The target is a DUF2442 domain-containing protein from Phormidesmis, possibly just one domain of it.

Target sequence: MLATKPITTLIESVSYEAKGRCFEISLDNGSKLLVPVDLLVMELWEDGQLKAVPRPTDAQLSTVQVWSGGRSIDIDCIKQNFGLEQLLRAVAS

Starting minibinder: SKKRELEEAIEDLEKNNPDVPENAIEIFYEAAEVLAERGAEAAIRILRQLSEDVADLPEDDPLKKFWRWAMNFLQQ

The two are predicted to dock like this:
Amino acid sequence: MLATKPITTLIESVSYEAKGRCFEISLDNGSKLLVPVDLLVMELWEDGQLKAVPRPTDAQLSTVQVWSGGRSIDIDCIKQNFGLEQLLRAVAS
Amino acid sequence: SKKRELEEAIEDLEKNNPDVPENAIEIFYEAAEVLAERGAEAAIRILRQLSEDVADLPEDDPLKKFWRWAMNFLQQ
């Protein structure tokens, strides 16, 4: 029996839209995803526990970049990274 | 090296726990690559992608235990 491989969708680009306070994500299959930032859990791992990050500013969020070859987005100045599966789950909730 | 130590631990997790989802295993291996390329803080960011998944698991669940171990291993 031949097992089919899962189709892996990658992020081609990301931008921050300040008016809506959301990330606009273009996927390599032609789809676009709008993710409101307030739906994302932003935390740091400190002293063996997750600690909340203060609500990020537009300036911080505007530095978002595609990361890991399209598997995630990263906001380095606040040390946050979100994988595509996390992003999809956030908007489906 | 820390990358190799992490990869060996991931191999043991897979071997001993076939029920761990493949997407979690992939994230652990990505963290090992990121560890070598960008350092421990960046690898921790990758592992945090699983934080919500492991939150719902029992404290003795192999994935949750491994995730916690890996987070602490990387912080050393």

All structures and binding outcomes here were predicted by computer, and none was measured.

Trial 1 made R45A+R48F+R68Q in the binder. R45 had formed salt bridges with target D74 and D76, R48 had hydrogen-bonded to target Q80 and the backbones of E43 and K79, and R68 had grazed target W45. The variant was predicted to fall far behind the starting design, which remained the template for further substitutions. No reliable bound structure emerged. Losing the arginines' polar network was a plausible cause, though no substitution was isolated.

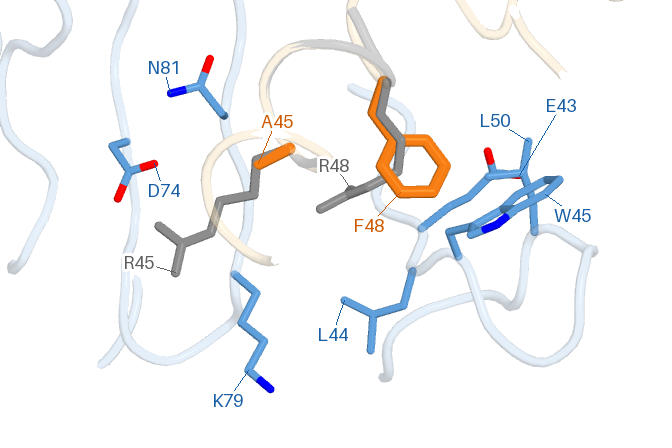
R48F and R45A overlaid on the earlier pose near target E43, W45 and D74, with old side chains gray, new ones orange and target residues blue. These views use one predicted model apiece and draw its polar contacts as dashes; the description keeps to bonds found in a majority of the models.

Trial 2, N23L, replaced a helix 2 asparagine that hydrogen-bonded to target E85. Against the template, its predicted binding was superior, and L23 was carried forward. The leucine packed against E85, while binder R45 added packing on target D74. Covering the glutamate's aliphatic stem may have been worth more than an exposed hydrogen bond competing with water.

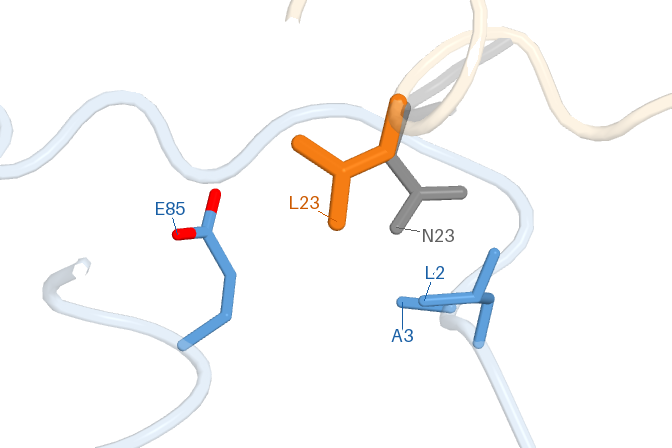
N23L with target L2, A3 and E85.

Trial 3 was S51M, at a helix 3 serine that only brushed target E43 and L50. The bottom line was much poorer predicted binding, with no dependable pose. Methionine was probably too large for the space.

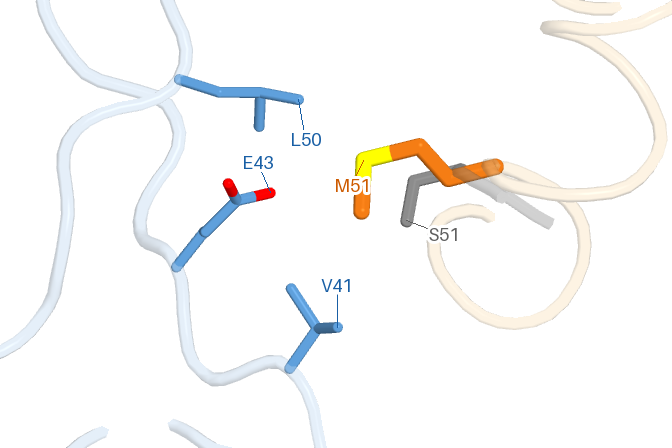
S51M with target V41, E43 and L50.

Trial 4 combined E26W+M71V, where E26 had rested on target P6 and M71 on target W45. The pair was expected to finish well behind the template. W26 lay against target R71 instead, and V71 still reached W45, but binder R48 lost its hydrogen bond to target Q80, and binder E52 and W67 lost packing. Either substitution could have shifted the fit.

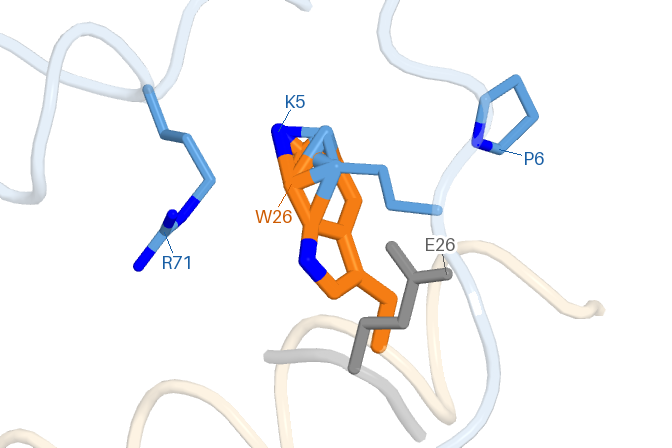
E26W with target K5, P6 and R71.

Trial 5 was L23T+E26W+I46Y, at residues that had packed on target E85, P6 and W67, respectively. Its modelled binding was far inferior, and it could not be placed with confidence. W26 had now appeared in two large losses, though never alone, and tyrosine might also have crowded target W67.

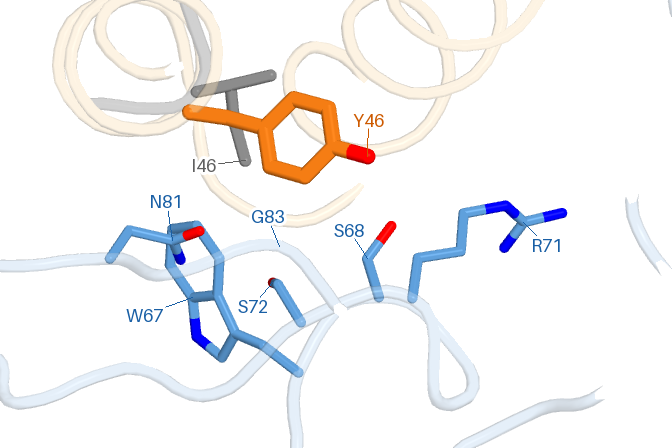
I46Y with target W67, S72 and N81.

Trial 6, R45I+I46M+L50F, changed the arginine paired with target D74 and D76, plus residues lying on target W67 and L2. The verdict was much weaker predicted binding, without a trustworthy pose. As in trial 1, the aspartates had lost their positive partner, a likely but unproven contributor.

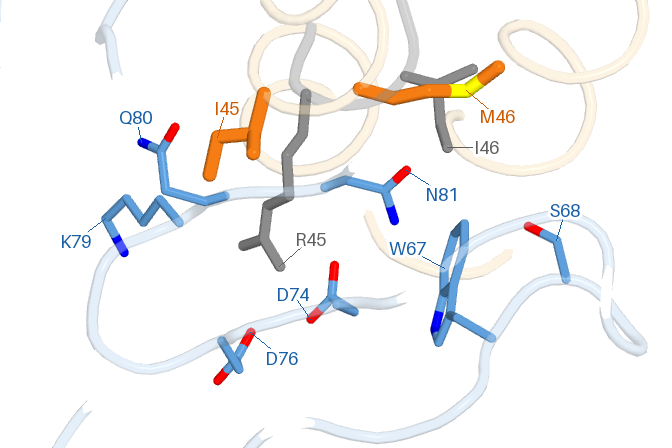
R45I and I46M overlaid on the earlier pose near target W67, D74 and D76.

Trial 7 was E30D+R38I+E52Q. E30 had hydrogen-bonded to target S68 and paired with target R71, while R38 had packed on target W67 and E52 on target V41. The variant was predicted to trail the template badly, and its placement was uncertain. Aspartate may have been too short to reach E30's partners, among other possible causes.

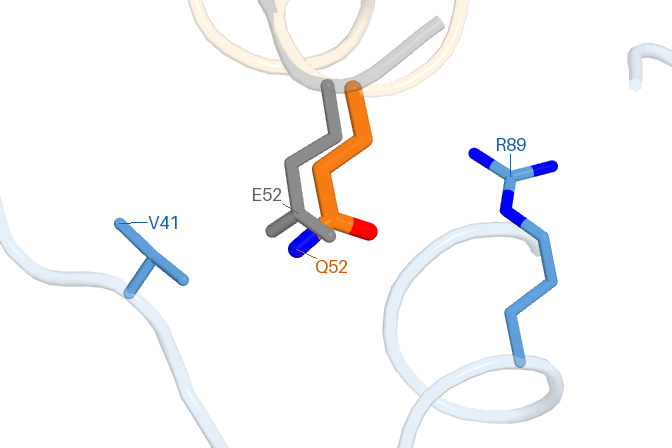
E52Q overlaid on the earlier pose near target V41 and R89.

Trial 8 made E22D+R38P+Q49K. E22 had touched target P6, R38 had touched target W67, and Q49 had hydrogen-bonded to target N81 and packed on G83 and Q86. Computed binding was greatly inferior to the template's, with no convincing complex. Proline, lacking a backbone NH, could have disrupted helix 2, so this said little about lysine at 49.

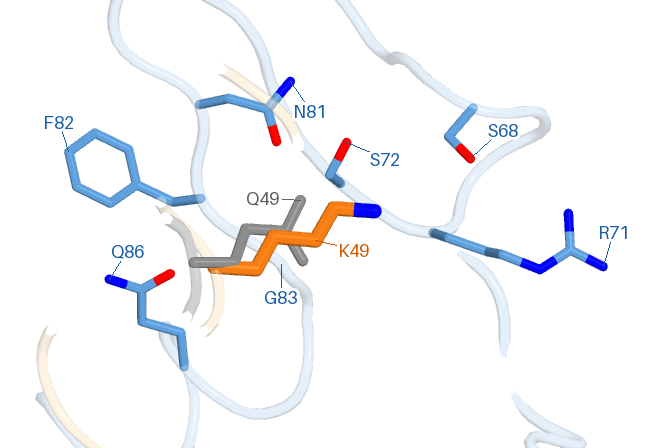
Q49K with target N81, G83 and Q86.

Trial 9, R38M+I44Q, altered residues packed on target W67 and W45, respectively. The upshot was poorer predicted binding. M38 kept its contact, but Q44 hardly reached W45. Binder N72 gained a hydrogen bond to W45, while binder R45 and R48 lost contacts. A polar amide probably covered the indole less well than isoleucine had.

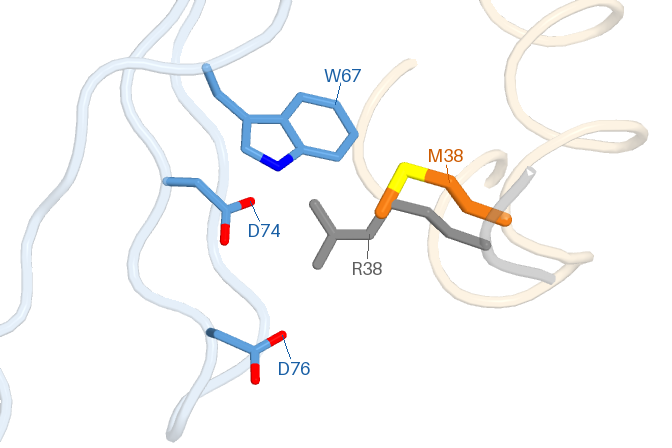
R38M with target W67, D74 and D76.

Trial 10 was E22K+Q75M. E22 had lain on target P6, and Q75, in helix 4, had hydrogen-bonded to target W45, including its backbone. The pair was expected to land far behind the template. K22 held no lasting contact, and M75 merely packed on W45. Methionine could not replace the amide's hydrogen bonds, which may explain part of the drop.

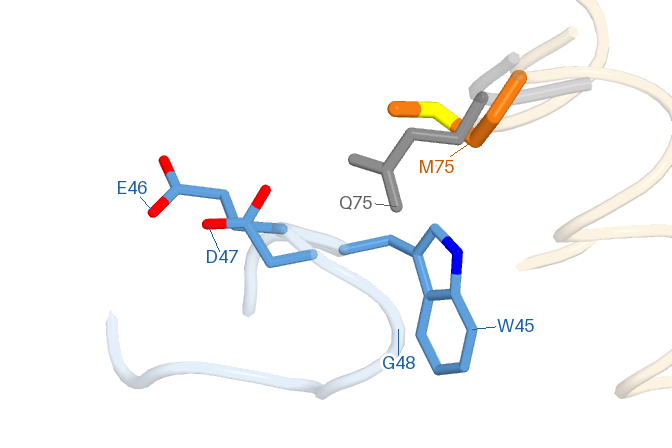
Q75M with target W45, E46 and D47.

Trial 11, E22D+I44K+L50A, replaced residues touching target P6, W45 and L2, respectively. Predicted binding was far inferior, and no pose was credible. Putting a charge at 44 and trimming binder L50 both plausibly removed useful hydrophobic packing.

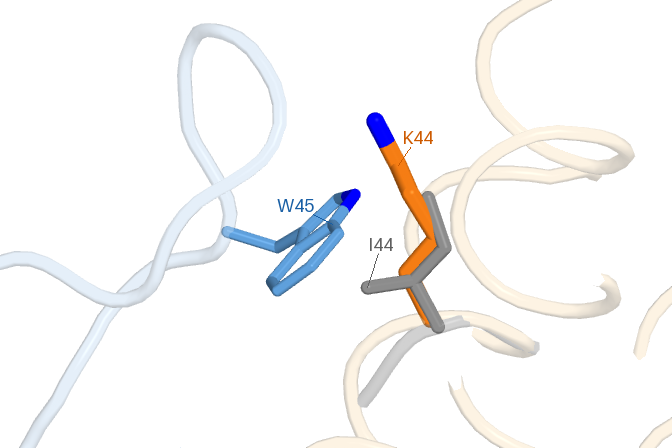
I44K overlaid on the earlier pose near target W45.

Trial 12 was E22L+S51N, revisiting the contact with target P6 and the serine beside target E43 and L50. The net result was weaker predicted binding. L22 scarcely met P6. N51 hydrogen-bonded to E43 and packed on L50, but binder E52 came off target V41 and binder W67 off target L50. As with methionine, extra bulk at 51 may have disturbed the fit.

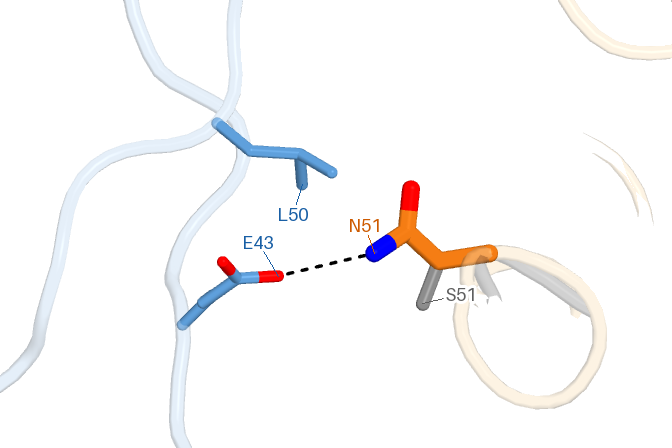
S51N with target E43 and L50.

Trial 13 made R68Y+Q75E in helix 4. R68 had no persistent contact in the template, and Q75 had hydrogen-bonded to target W45. The variant was predicted to come out ahead, and both substitutions joined the template. Y68 packed on W45, while E75 hydrogen-bonded to W45 and the backbone of target D47, despite that residue's like charge. Adding an aromatic neighbor for the indole while keeping a hydrogen-bond acceptor probably helped, though the two effects were not separated.

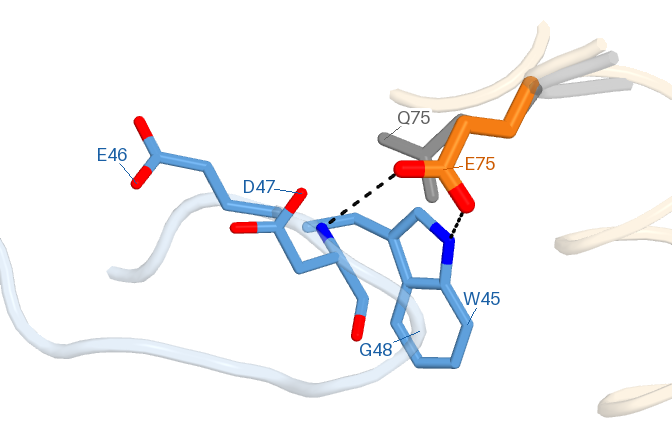
Q75E with target W45, E46 and D47.

Trial 14 was P21V+E30L+L63E. Loop residue P21 had packed on target L2, L63 had just skimmed it, and E30 had engaged target S68 and R71. Modelled binding was far inferior to the template's, with no reliable docking. Leucine could not supply E30's polar interactions, although the other substitutions might equally have upset the fold.

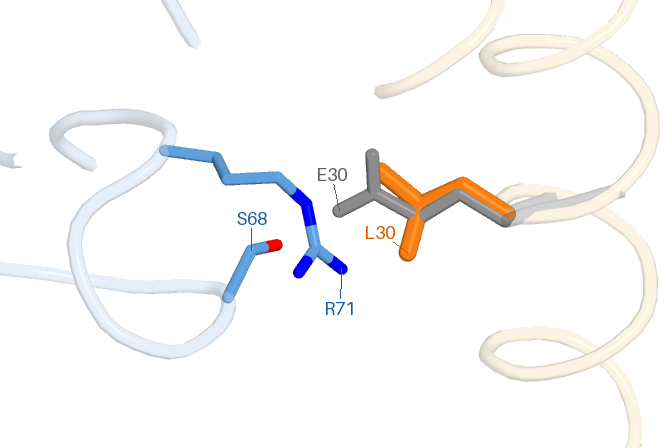
E30L overlaid on the earlier pose near target S68 and R71.

Trial 15 made I46V+R48I+Q49R in helix 3. I46 had packed on target W67, R48 had hydrogen-bonded to target Q80 and the E43 backbone, and Q49 to target N81. The bottom line was improved predicted binding, and all three entered the template. I48 packed across target E43, L44, W45 and L50. R49 kept the N81 bond, lay along target F82, G83 and Q86, and formed a salt bridge with target E85. V46 only grazed N81, and binder S51 gained a hydrogen bond to E43. A hydrophobic fit at 48 and a longer, charged reach at 49 were the likeliest benefits.

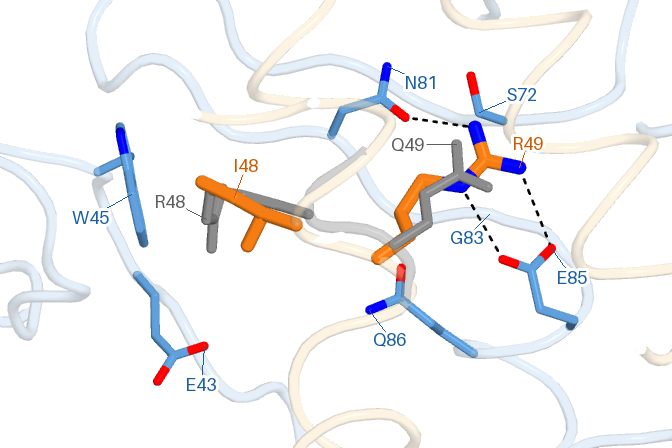
Q49R and R48I with target E43, W45, N81 and E85.

Trial 16, I48S, changed only the isoleucine nestled against target E43, L44, W45 and L50. It was expected to fall behind the template. Serine made just a faint contact with L50, and binder R49 lost its bond to target N81. This suggested that the patch needed nonpolar bulk to fill it.

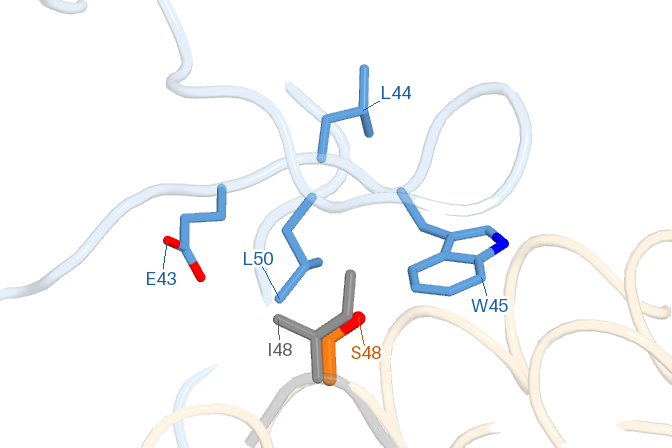
I48S with target E43, L44, W45 and L50.

Trial 17, R38I, replaced the arginine lying on target W67. Its computed binding was inferior. Isoleucine still packed there, and binder E30 regained its salt bridge to target R71, but binder I48 and R49 each lost some packing. The local contacts did not explain the result, though arginine can stack its charge on an indole, which isoleucine cannot.

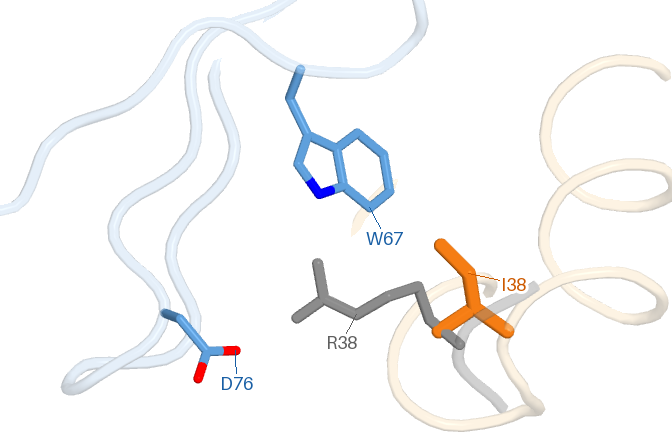
R38I with target W67 and D76.

Trial 18 was V34I+I48R+R49Q. V34 had packed on target W67, I48 on the patch around target W45, and R49 had paired with target E85. The verdict was poorer predicted binding. I34 stayed on W67 and R48 recovered its hydrogen bonds, but position 48 lost W45 and Q49 missed E85. This supported the reading of trial 15, with V34I as a confounder.

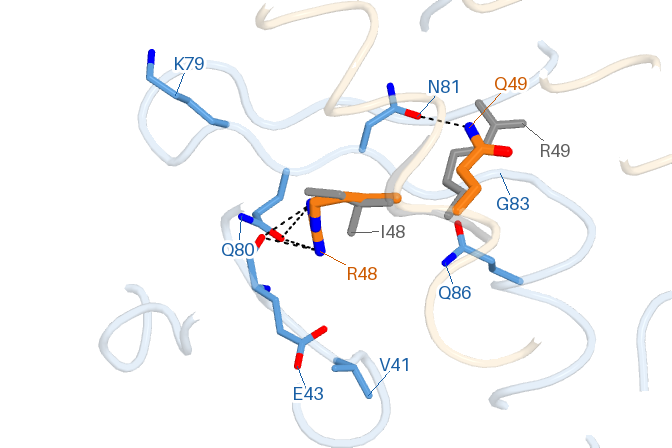
I48R and R49Q with target E43, Q80, N81 and Q86.

Trial 19, E22N+E41D, shortened residues that had packed on target P6 and K79. The pair was predicted to finish behind the template. D41 formed a salt bridge with K79, but N22 had no stable contact and binder R49 slipped off target F82. The new ion pair apparently did not make up for the lost packing.

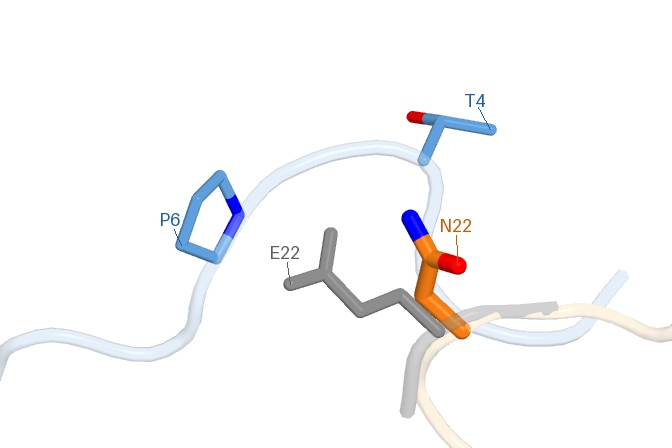
E22N with target T4 and P6.

The best design was the template from trial 15, carrying N23L+I46V+R48I+Q49R+R68Y+Q75E. It had a confidently modelled interface and far better predicted binding than the start.

Final sequence: SKKRELEEAIEDLEKNNPDVPELAIEIFYEAAEVLAERGAEAAIRVLIRLSEDVADLPEDDPLKKFWYWAMNFLEQ

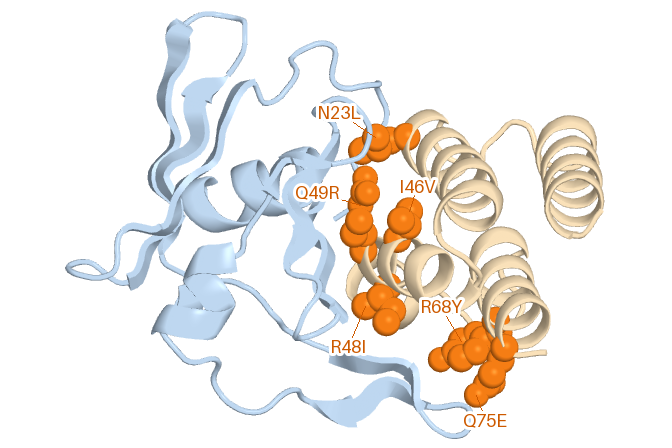
The final complex, with the target pale blue, the binder pale orange and side chains that differ from the start as orange spheres.

The predictions favored surrounding target W45 with hydrophobic and aromatic side chains, here binder I44, I48, W67, Y68 and M71, with a hydrogen-bond acceptor at 75. Target W67 was covered by binder V34, R38 and A42, and arginine was preferred to isoleucine at 38. Target D74 and D76 appeared to want arginine at binder 45, while target E85 suited arginine at 49 and leucine at 23. Binder E30 held target S68 and R71, and binder D53 held the target's N-terminus and R89.

The clearest things to avoid, from single substitutions, were methionine at binder 51, serine at 48 and isoleucine at 38. Replacing binder E22, E26, E30, I44 or R45 also always accompanied poorer predicted binding, but only in combinations, so those warnings were less certain.